Engineer: How does a binder grip a surface crowded with carboxylates, yet interrupted by arginines and exposed hydrophobic side chains? That is the problem at this site on a Sphingobacteriaceae GDP-mannose pyrophosphatase.

The target is: MTEPWKILQSEYIIKRPWATLRVDQVQLPNGLVKDEYYILEYPKWVNMVGFTEDNEIVFVRQYRHGAEKVLLELPAGVVEDGEEPEVAARREMMEETGYAFDEVTEICQLYANPATSGNLTYTYVMKGGRKVAEQELDDSEDIEVVILSIEEAKKMLLENGVGQALHTSALFYVLHHEGLF

The starting 68-residue minibinder is: MSAEEFLERYRYIMKNEKGEVLLQLDDGKWEVFTREEFQEEYGLTDEEADEILEEQRRERRERRRRRR

The two are predicted to dock like this:
Amino acid sequence: MTEPWKILQSEYIIKRPWATLRVDQVQLPNGLVKDEYYILEYPKWVNMVGFTEDNEIVFVRQYRHGAEKVLLELPAGVVEDGEEPEVAARREMMEETGYAFDEVTEICQLYANPATSGNLTYTYVMKGGRKVAEQELDDSEDIEVVILSIEEAKKMLLENGVGQALHTSALFYVLHHEGLF
Amino acid sequence: MSAEEFLERYRYIMKNEKGEVLLQLDDGKWEVFTREEFQEEYGLTDEEADEILEEQRRERRERRRRRR
Repeated sequence: MTEPWKILQSEYIIKRPWATLRVDQVQLPNGLVKDEYYILEYPKWVNMVGFTEDNEIVFVRQYRHGAEKVLLELPAGVVEDGEEPEVAARREMMEETGYAFDEVTEICQLYANPATSGNLTYTYVMKGGRKVAEQELDDSEDIEVVILSIEEAKKMLLENGVGQALHTSALFYVLHHEGLF
Repeated sequence: MSAEEFLERYRYIMKNEKGEVLLQLDDGKWEVFTREEFQEEYGLTDEEADEILEEQRRERRERRRRRR
């Protein structure tokens, strides 16, 4: 039977607002001690599949330096301290796209990489979207709003047009949940 | 109420191109007010409303700058 390990001690190697790396000393159930197991700490994340009132899907396009590419993605963001994930999802959607939604439903929660990071990403489907504002971004952000029809979104998804793994997963979950796939 | 009291309760507020005030309520939903409706609903002077909107704009930009 697979059993959890025991953390014996932890040490932070990097602890910055945007980069937190710790090393754990762990003991396996058989007593073996591993001196170095590296963990990246991240906040909770949200991503959102928003259907406008005209039944189209809201995407964003932005440069991702880790990939050194401009990617088509879902609107997404960080859950702040003391903030509920659904509240964060509505806030990030408004800030990145200017859309407000009537109905919001949680579809799934996923780990991006549980071997090295323990944070969850919450996926929401949002319906009844209306554009009520322009984007509110900081000076270093350049996010393009991209509205696709359901047919365009399905075609794009099946052609590997979304490079982000969590967003790809979210789209498949939501389209299935909505009976569109 | 004072701008300080307002900002202790409501963290997320925006203004759109029409000059309307968008306020995120406790349940996460965004409410849209005219400037006048916003001030009447919350008992705000012109100066208090201006202070709220400017402070929230500054805080939002700072928060987003600190993200990856």

Analyst: The binder's strands cover target Met94 and Val132, while its arginine-rich third helix faces target Glu92, Glu95, Glu96 and Glu136. All structures and binding effects here are computed, not measured, and may be mistaken.

Engineer: Binder Arg63 pairs with target Glu95 and Arg67 with Glu80, while Arg66 grazes Trp18. Determine whether predicted binding rises after p.Arg63Glu, p.Arg66Leu and p.Arg67Met.

Analyst: No, it falls sharply. Met67 rests on target Val78, but both salt bridges vanish and Glu63 sits near target Glu80, probably repelling it.

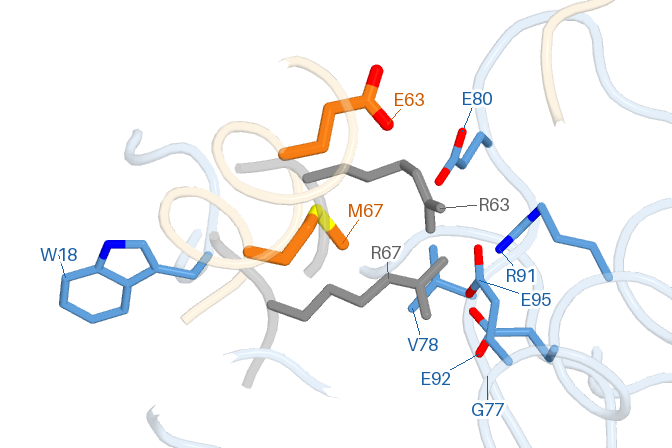
Changes p.Arg67Met and p.Arg63Glu, with old side chains gray, new ones orange, and target residues including Val78, Glu80 and Glu95 blue. These views use one predicted model apiece and draw its polar contacts as dashes; the description keeps to bonds found in a majority of the models.

Engineer: Binder Tyr12 lies against target Arg91, Asn16 hydrogen-bonds to the target's Val132 backbone, and Arg65 meets target Asp138. Do p.Tyr12Gln, p.Asn16His and p.Arg65Tyr hurt binding?

Analyst: Yes, predicted binding suffers badly. No reliable pose emerges, so blaming the backbone bond is only a guess.

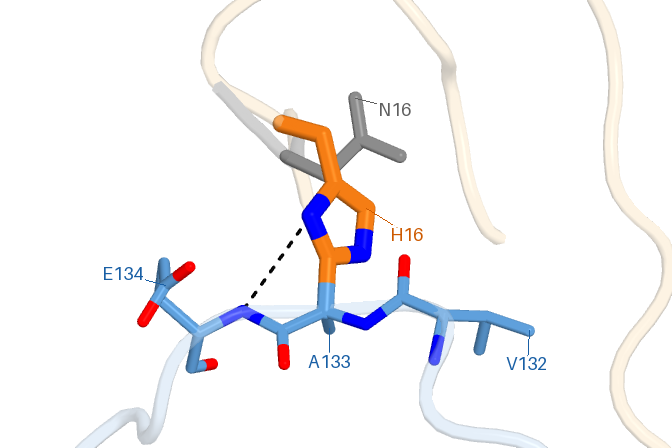
Change p.Asn16His beside target Val132, Ala133 and Glu134.

Engineer: Binder Gln24 bonds to the target's Val87 backbone, Lys29 skims target Arg90 and Asp102, and Arg68 touches target Trp18. Would p.Gln24Arg, p.Lys29Arg and p.Arg68Lys be a gain or a loss?

Analyst: A large predicted loss, with the binder's placement uncertain. Arg24 may be unwelcome so near target Arg90 and Arg91.

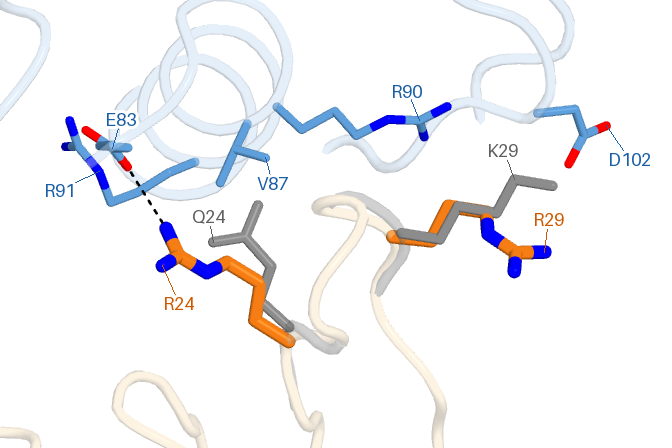
Changes p.Gln24Arg and p.Lys29Arg near target Val87, Arg90 and Arg91.

Engineer: Binder Leu22 covers target Met94 and Val132. Trp30 contacts target Arg90, Arg91 and Met94, and bonds to Arg90's backbone. Does binding rise after p.Leu22Ile and p.Trp30Gln?

Analyst: No, it is predicted to fall. Gln30 keeps the hydrogen bond but leaves target Arg91, and Ile22 leaves Met94. Thinner nonpolar cover is the likely cost.

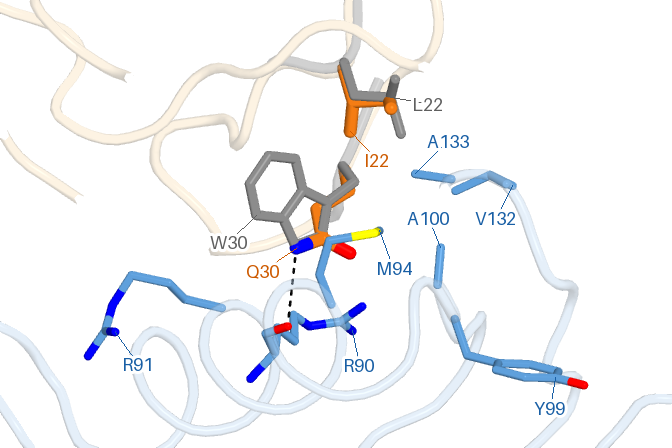
Changes p.Trp30Gln and p.Leu22Ile by target Arg90, Met94 and Val132.

Engineer: Binder Arg64 forms salt bridges with target Glu92, Glu95, Glu96 and Glu141. Arg61 pairs with target Asp139, and Asp27 brushes the target around Val87. Do p.Asp27Tyr, p.Arg61Lys and p.Arg64Asn hurt?

Analyst: Yes, modelled binding drops steeply, leaving no trustworthy pose. A short, neutral asparagine presumably cannot satisfy that acidic cluster, though its effect is not isolated.

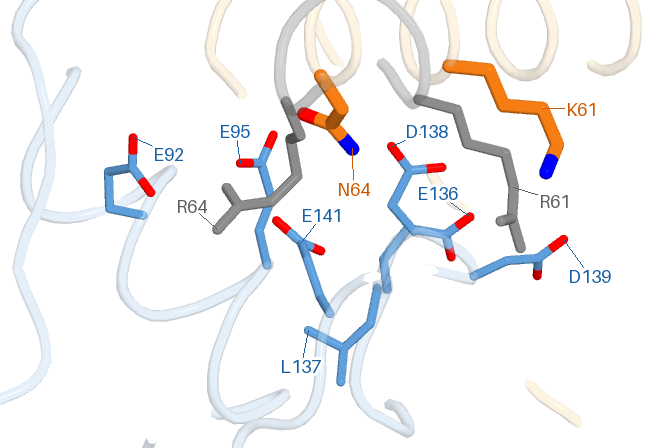
Changes p.Arg64Asn and p.Arg61Lys among target Glu92, Glu95, Asp139 and Glu141.

Engineer: Binder Met14 and Leu22 share target Met94, and Arg57 pairs with target Glu136. Would p.Met14Phe, p.Leu22Val and p.Arg57Met be a gain or a loss?

Analyst: A predicted loss. Phe14 reaches target Met94 and Ala133, but Val22 makes only glancing contact and Met57 holds nothing steadily. The missing salt bridge or looser packing may be responsible.

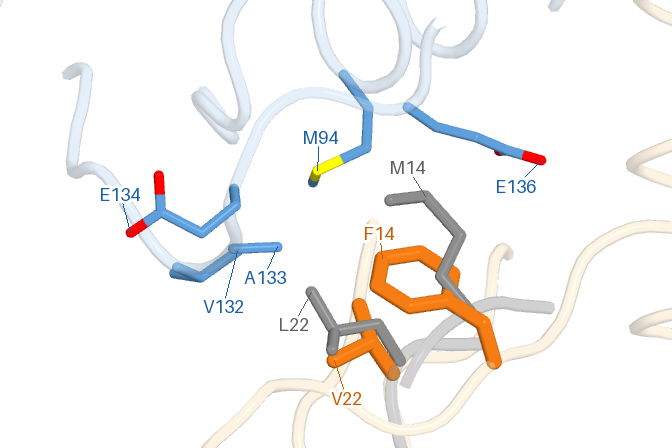
Changes p.Met14Phe and p.Leu22Val near target Met94, Val132 and Ala133.

Engineer: Binder Arg11 grazes target Asp81, Met14 touches target Met94 and Glu136, and Arg64 occupies the acidic cluster. Determine whether binding rises after p.Arg11His, p.Met14Lys and p.Arg64Tyr.

Analyst: No, computed binding falls. Lys14 pairs with target Glu136, but His11 has no stable partner and Tyr64 only skims the surface. The new pair probably cannot replace Arg64's network.

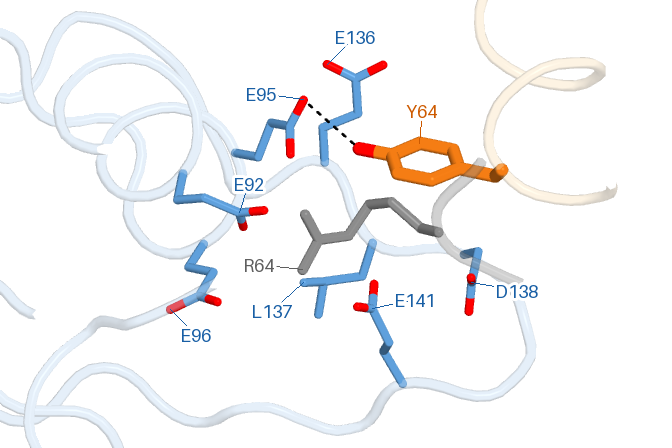
Change p.Arg64Tyr among target Glu92, Glu95, Glu96 and Glu141.

Engineer: With binder Leu22 on target Met94 and Val132, and Gln24 bonded to target Val87, do p.Leu22Lys and p.Gln24Asn hurt binding?

Analyst: Yes, severely in the prediction, which settles on no convincing arrangement. Lysine may bring charge onto a hydrophobic patch, and asparagine may be too short for the backbone bond.

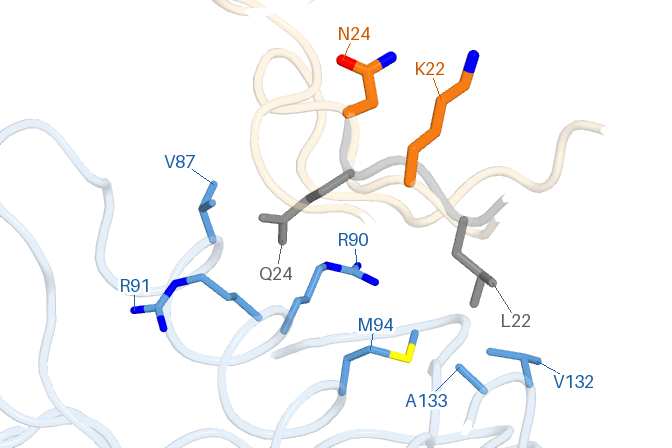
Changes p.Leu22Lys and p.Gln24Asn by target Val87, Met94 and Val132.

Engineer: Binder Glu17 sits against like-charged target Glu134, Lys29 skims target Arg90, and Arg57 pairs with target Glu136. Are p.Glu17Pro, p.Lys29Ile and p.Arg57Thr a gain or a loss?

Analyst: A heavy predicted loss. There is no dependable pose to inspect, but proline could distort the loop, and threonine cannot form a salt bridge.

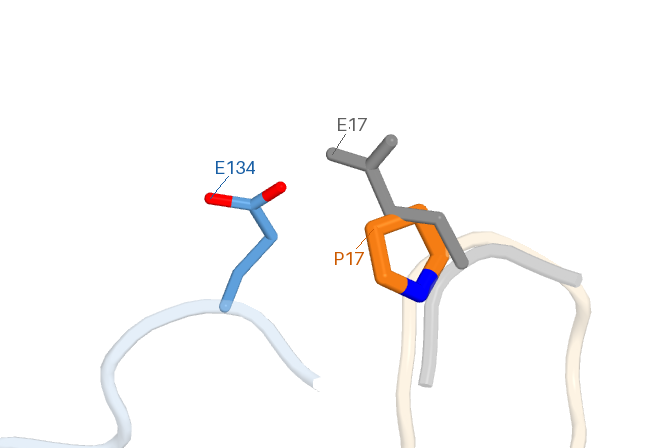
Change p.Glu17Pro beside target Glu134.

Engineer: Binder Arg65 leans on target Asp138, while Asp26 and Arg66 brush target Val87 and Trp18 respectively. Does binding rise after p.Asp26Leu, p.Arg65Gln and p.Arg66Gln?

Analyst: No, it is expected to fall. Gln65 gains a backbone hydrogen bond to target Asp138 and the light touches persist, so contacts do not explain this. Less positive charge on the helix might.

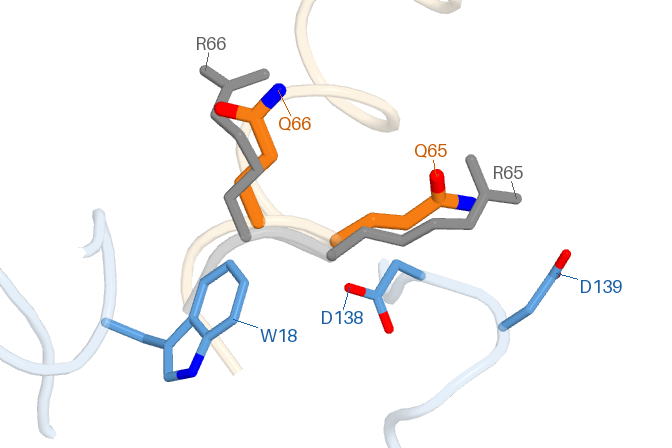
Changes p.Arg65Gln and p.Arg66Gln near target Trp18, Asp138 and Asp139.

Engineer: Binder Glu17, Arg65 and Arg67 meet target Glu134, Asp138 and Glu80 respectively. Do p.Glu17Gln, p.Arg65Glu and p.Arg67Gly hurt?

Analyst: Yes, predicted binding is far weaker. Gln17 stays on target Glu134, but Glu65 and Gly67 lose their hold, plausibly because this acidic region prefers cations. The starting design remains the running best.

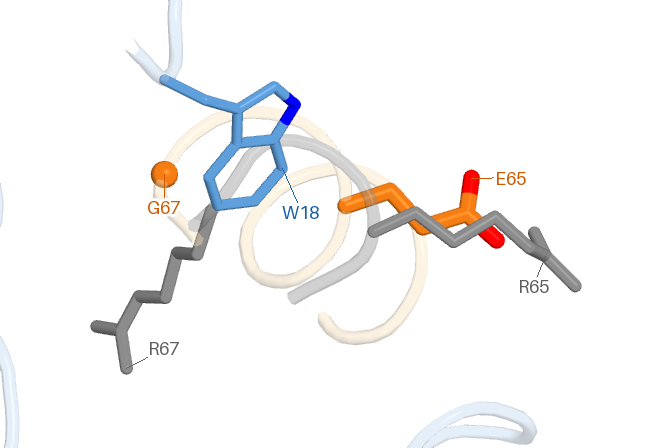
Changes p.Arg67Gly and p.Arg65Glu with target Trp18, the old binder overlaid on the new pose.

Engineer: Binder Glu31 has no lasting target contact, while Arg61 and Arg67 pair with target Asp139 and Glu80. Would p.Glu31Lys, p.Arg61Lys and p.Arg67Lys be a gain or a loss?

Analyst: A predicted gain, and all three enter the running best. Lys67 now pairs with target Glu92 and Glu96, and Lys61 bonds to the target's Leu137 backbone. Lys31 has no steady partner but raises the net charge. Any of these could contribute.

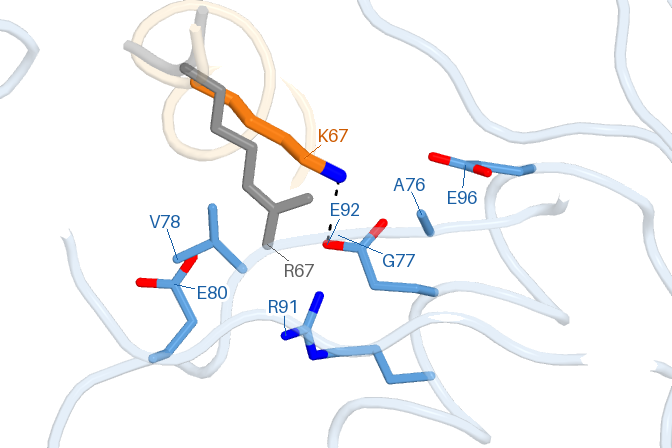
Change p.Arg67Lys among target Glu80, Glu92 and Glu96.

Engineer: In that mutant, Arg11 bonds to the target's Asp81 backbone, and Glu17 and Arg68 touch target Glu134 and Trp18. Determine whether binding rises after p.Arg11Tyr, p.Glu17Leu and p.Arg68Ile.

Analyst: No, modelled binding falls a long way. Leu17 keeps its contact and Ile68 adds target Tyr42, but Tyr11 loses the hydrogen bond. That and the removal of two cations may outweigh the added packing.

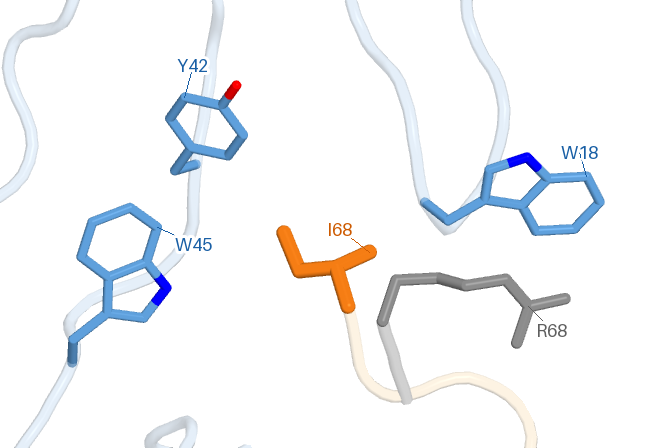
Change p.Arg68Ile beside target Trp18, Tyr42 and Trp45.

Engineer: Binder Lys29 grazes target Arg90 and Asp102, and Lys67 bridges target Glu92 and Glu96. Do p.Lys29Leu and p.Lys67Leu hurt?

Analyst: Yes, they weaken predicted binding. Leu29 settles against target Arg90, but Leu67 merely brushes target Val78. The lost salt bridges are the likelier cause.

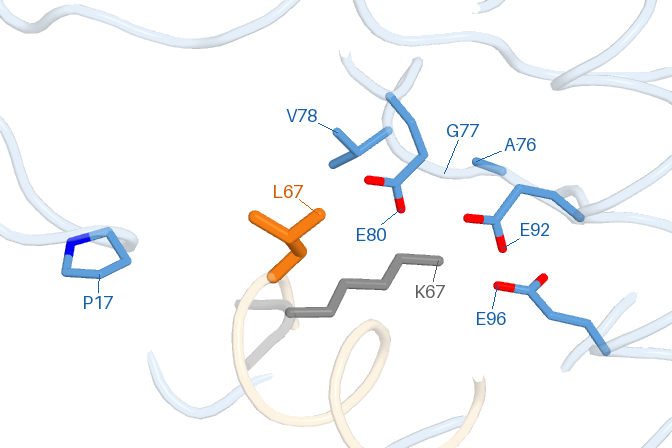
Change p.Lys67Leu near target Val78, Glu92 and Glu96.

Engineer: Binder Tyr12 touches target Glu83 and Arg91, and Leu22 covers target Met94 and Val132. Trp30 lies on target Arg91 and Met94, bonding to Arg90's backbone. Would p.Tyr12Phe, p.Leu22Val and p.Trp30Phe be a gain or a loss?

Analyst: A computed gain, so all three carry forward. Phe12 contacts target Arg91, Met94 and Glu95, and Val22 keeps Met94. Phe30 gives up the hydrogen bond but fits against target Arg90, Met94 and Ala100. Val22 also appears in a losing mutant, so the combined fit around Met94 may be what counts.

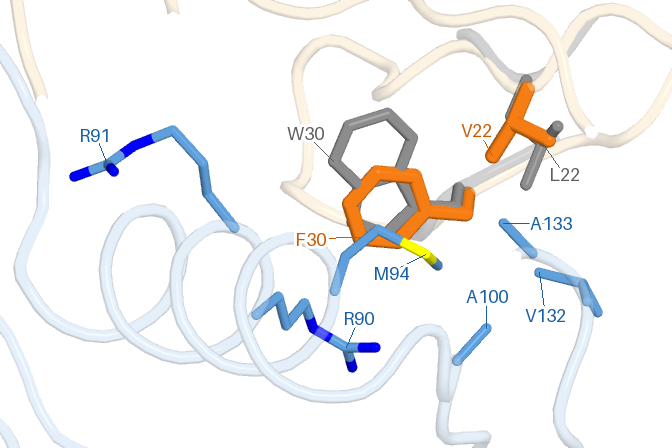
Changes p.Trp30Phe and p.Leu22Val around target Arg90, Met94 and Ala100.

Engineer: Binder Glu17 still abuts target Glu134, and Gln39 has no steady target partner. Does binding rise after p.Glu17Lys and p.Gln39Leu?

Analyst: Yes, it is predicted to rise, and both are kept. Lys17 lies against target Glu134 with a backbone hydrogen bond, while Leu39 stays off the interface. Relief of repulsion is plausible but unproven, since other mutants that remove Glu17's charge lose alongside their other changes.

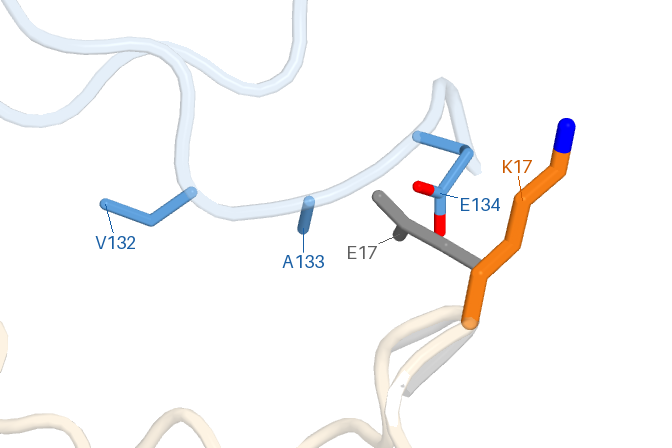
Change p.Glu17Lys beside target Val132, Ala133 and Glu134.

Engineer: Which design is best overall?

Analyst: This one, with a confidently modelled interface and far better predicted binding than the start. It carries p.Tyr12Phe, p.Glu17Lys, p.Leu22Val, p.Trp30Phe, p.Glu31Lys, p.Gln39Leu, p.Arg61Lys and p.Arg67Lys.

Its sequence is: MSAEEFLERYRFIMKNKKGEVVLQLDDGKFKVFTREEFLEEYGLTDEEADEILEEQRRERKERRRRKR

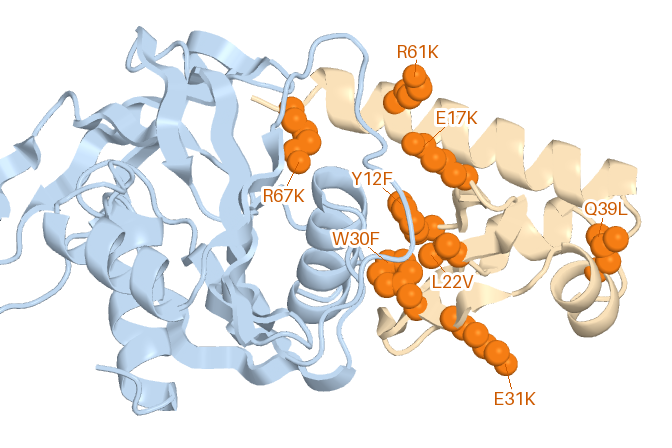
The whole final complex, target pale blue and binder pale orange, with side chains that differ from the start as orange spheres.

Engineer: What does this target want from a binder?

Analyst: The predictions favor nonpolar cover for target Met94, supplied by binder Phe12, Met14, Val22 and Phe30, with Asn16 and Gln24 bonding to the target backbone on either side. They also favor cations facing the acids: binder Arg64 in the glutamate cluster, Arg57 and Arg60 at target Glu136, Lys61 at Asp139, Arg63 at Glu95, Lys67 at Glu92 and Lys17 by Glu134.

Because the changes come in groups, each position's role is an inference. Still, the predictions argue against putting charge on the hydrophobic patch, replacing binder Asn16 or Gln24, and trading the cations of the third helix and tail for neutral or acidic side chains.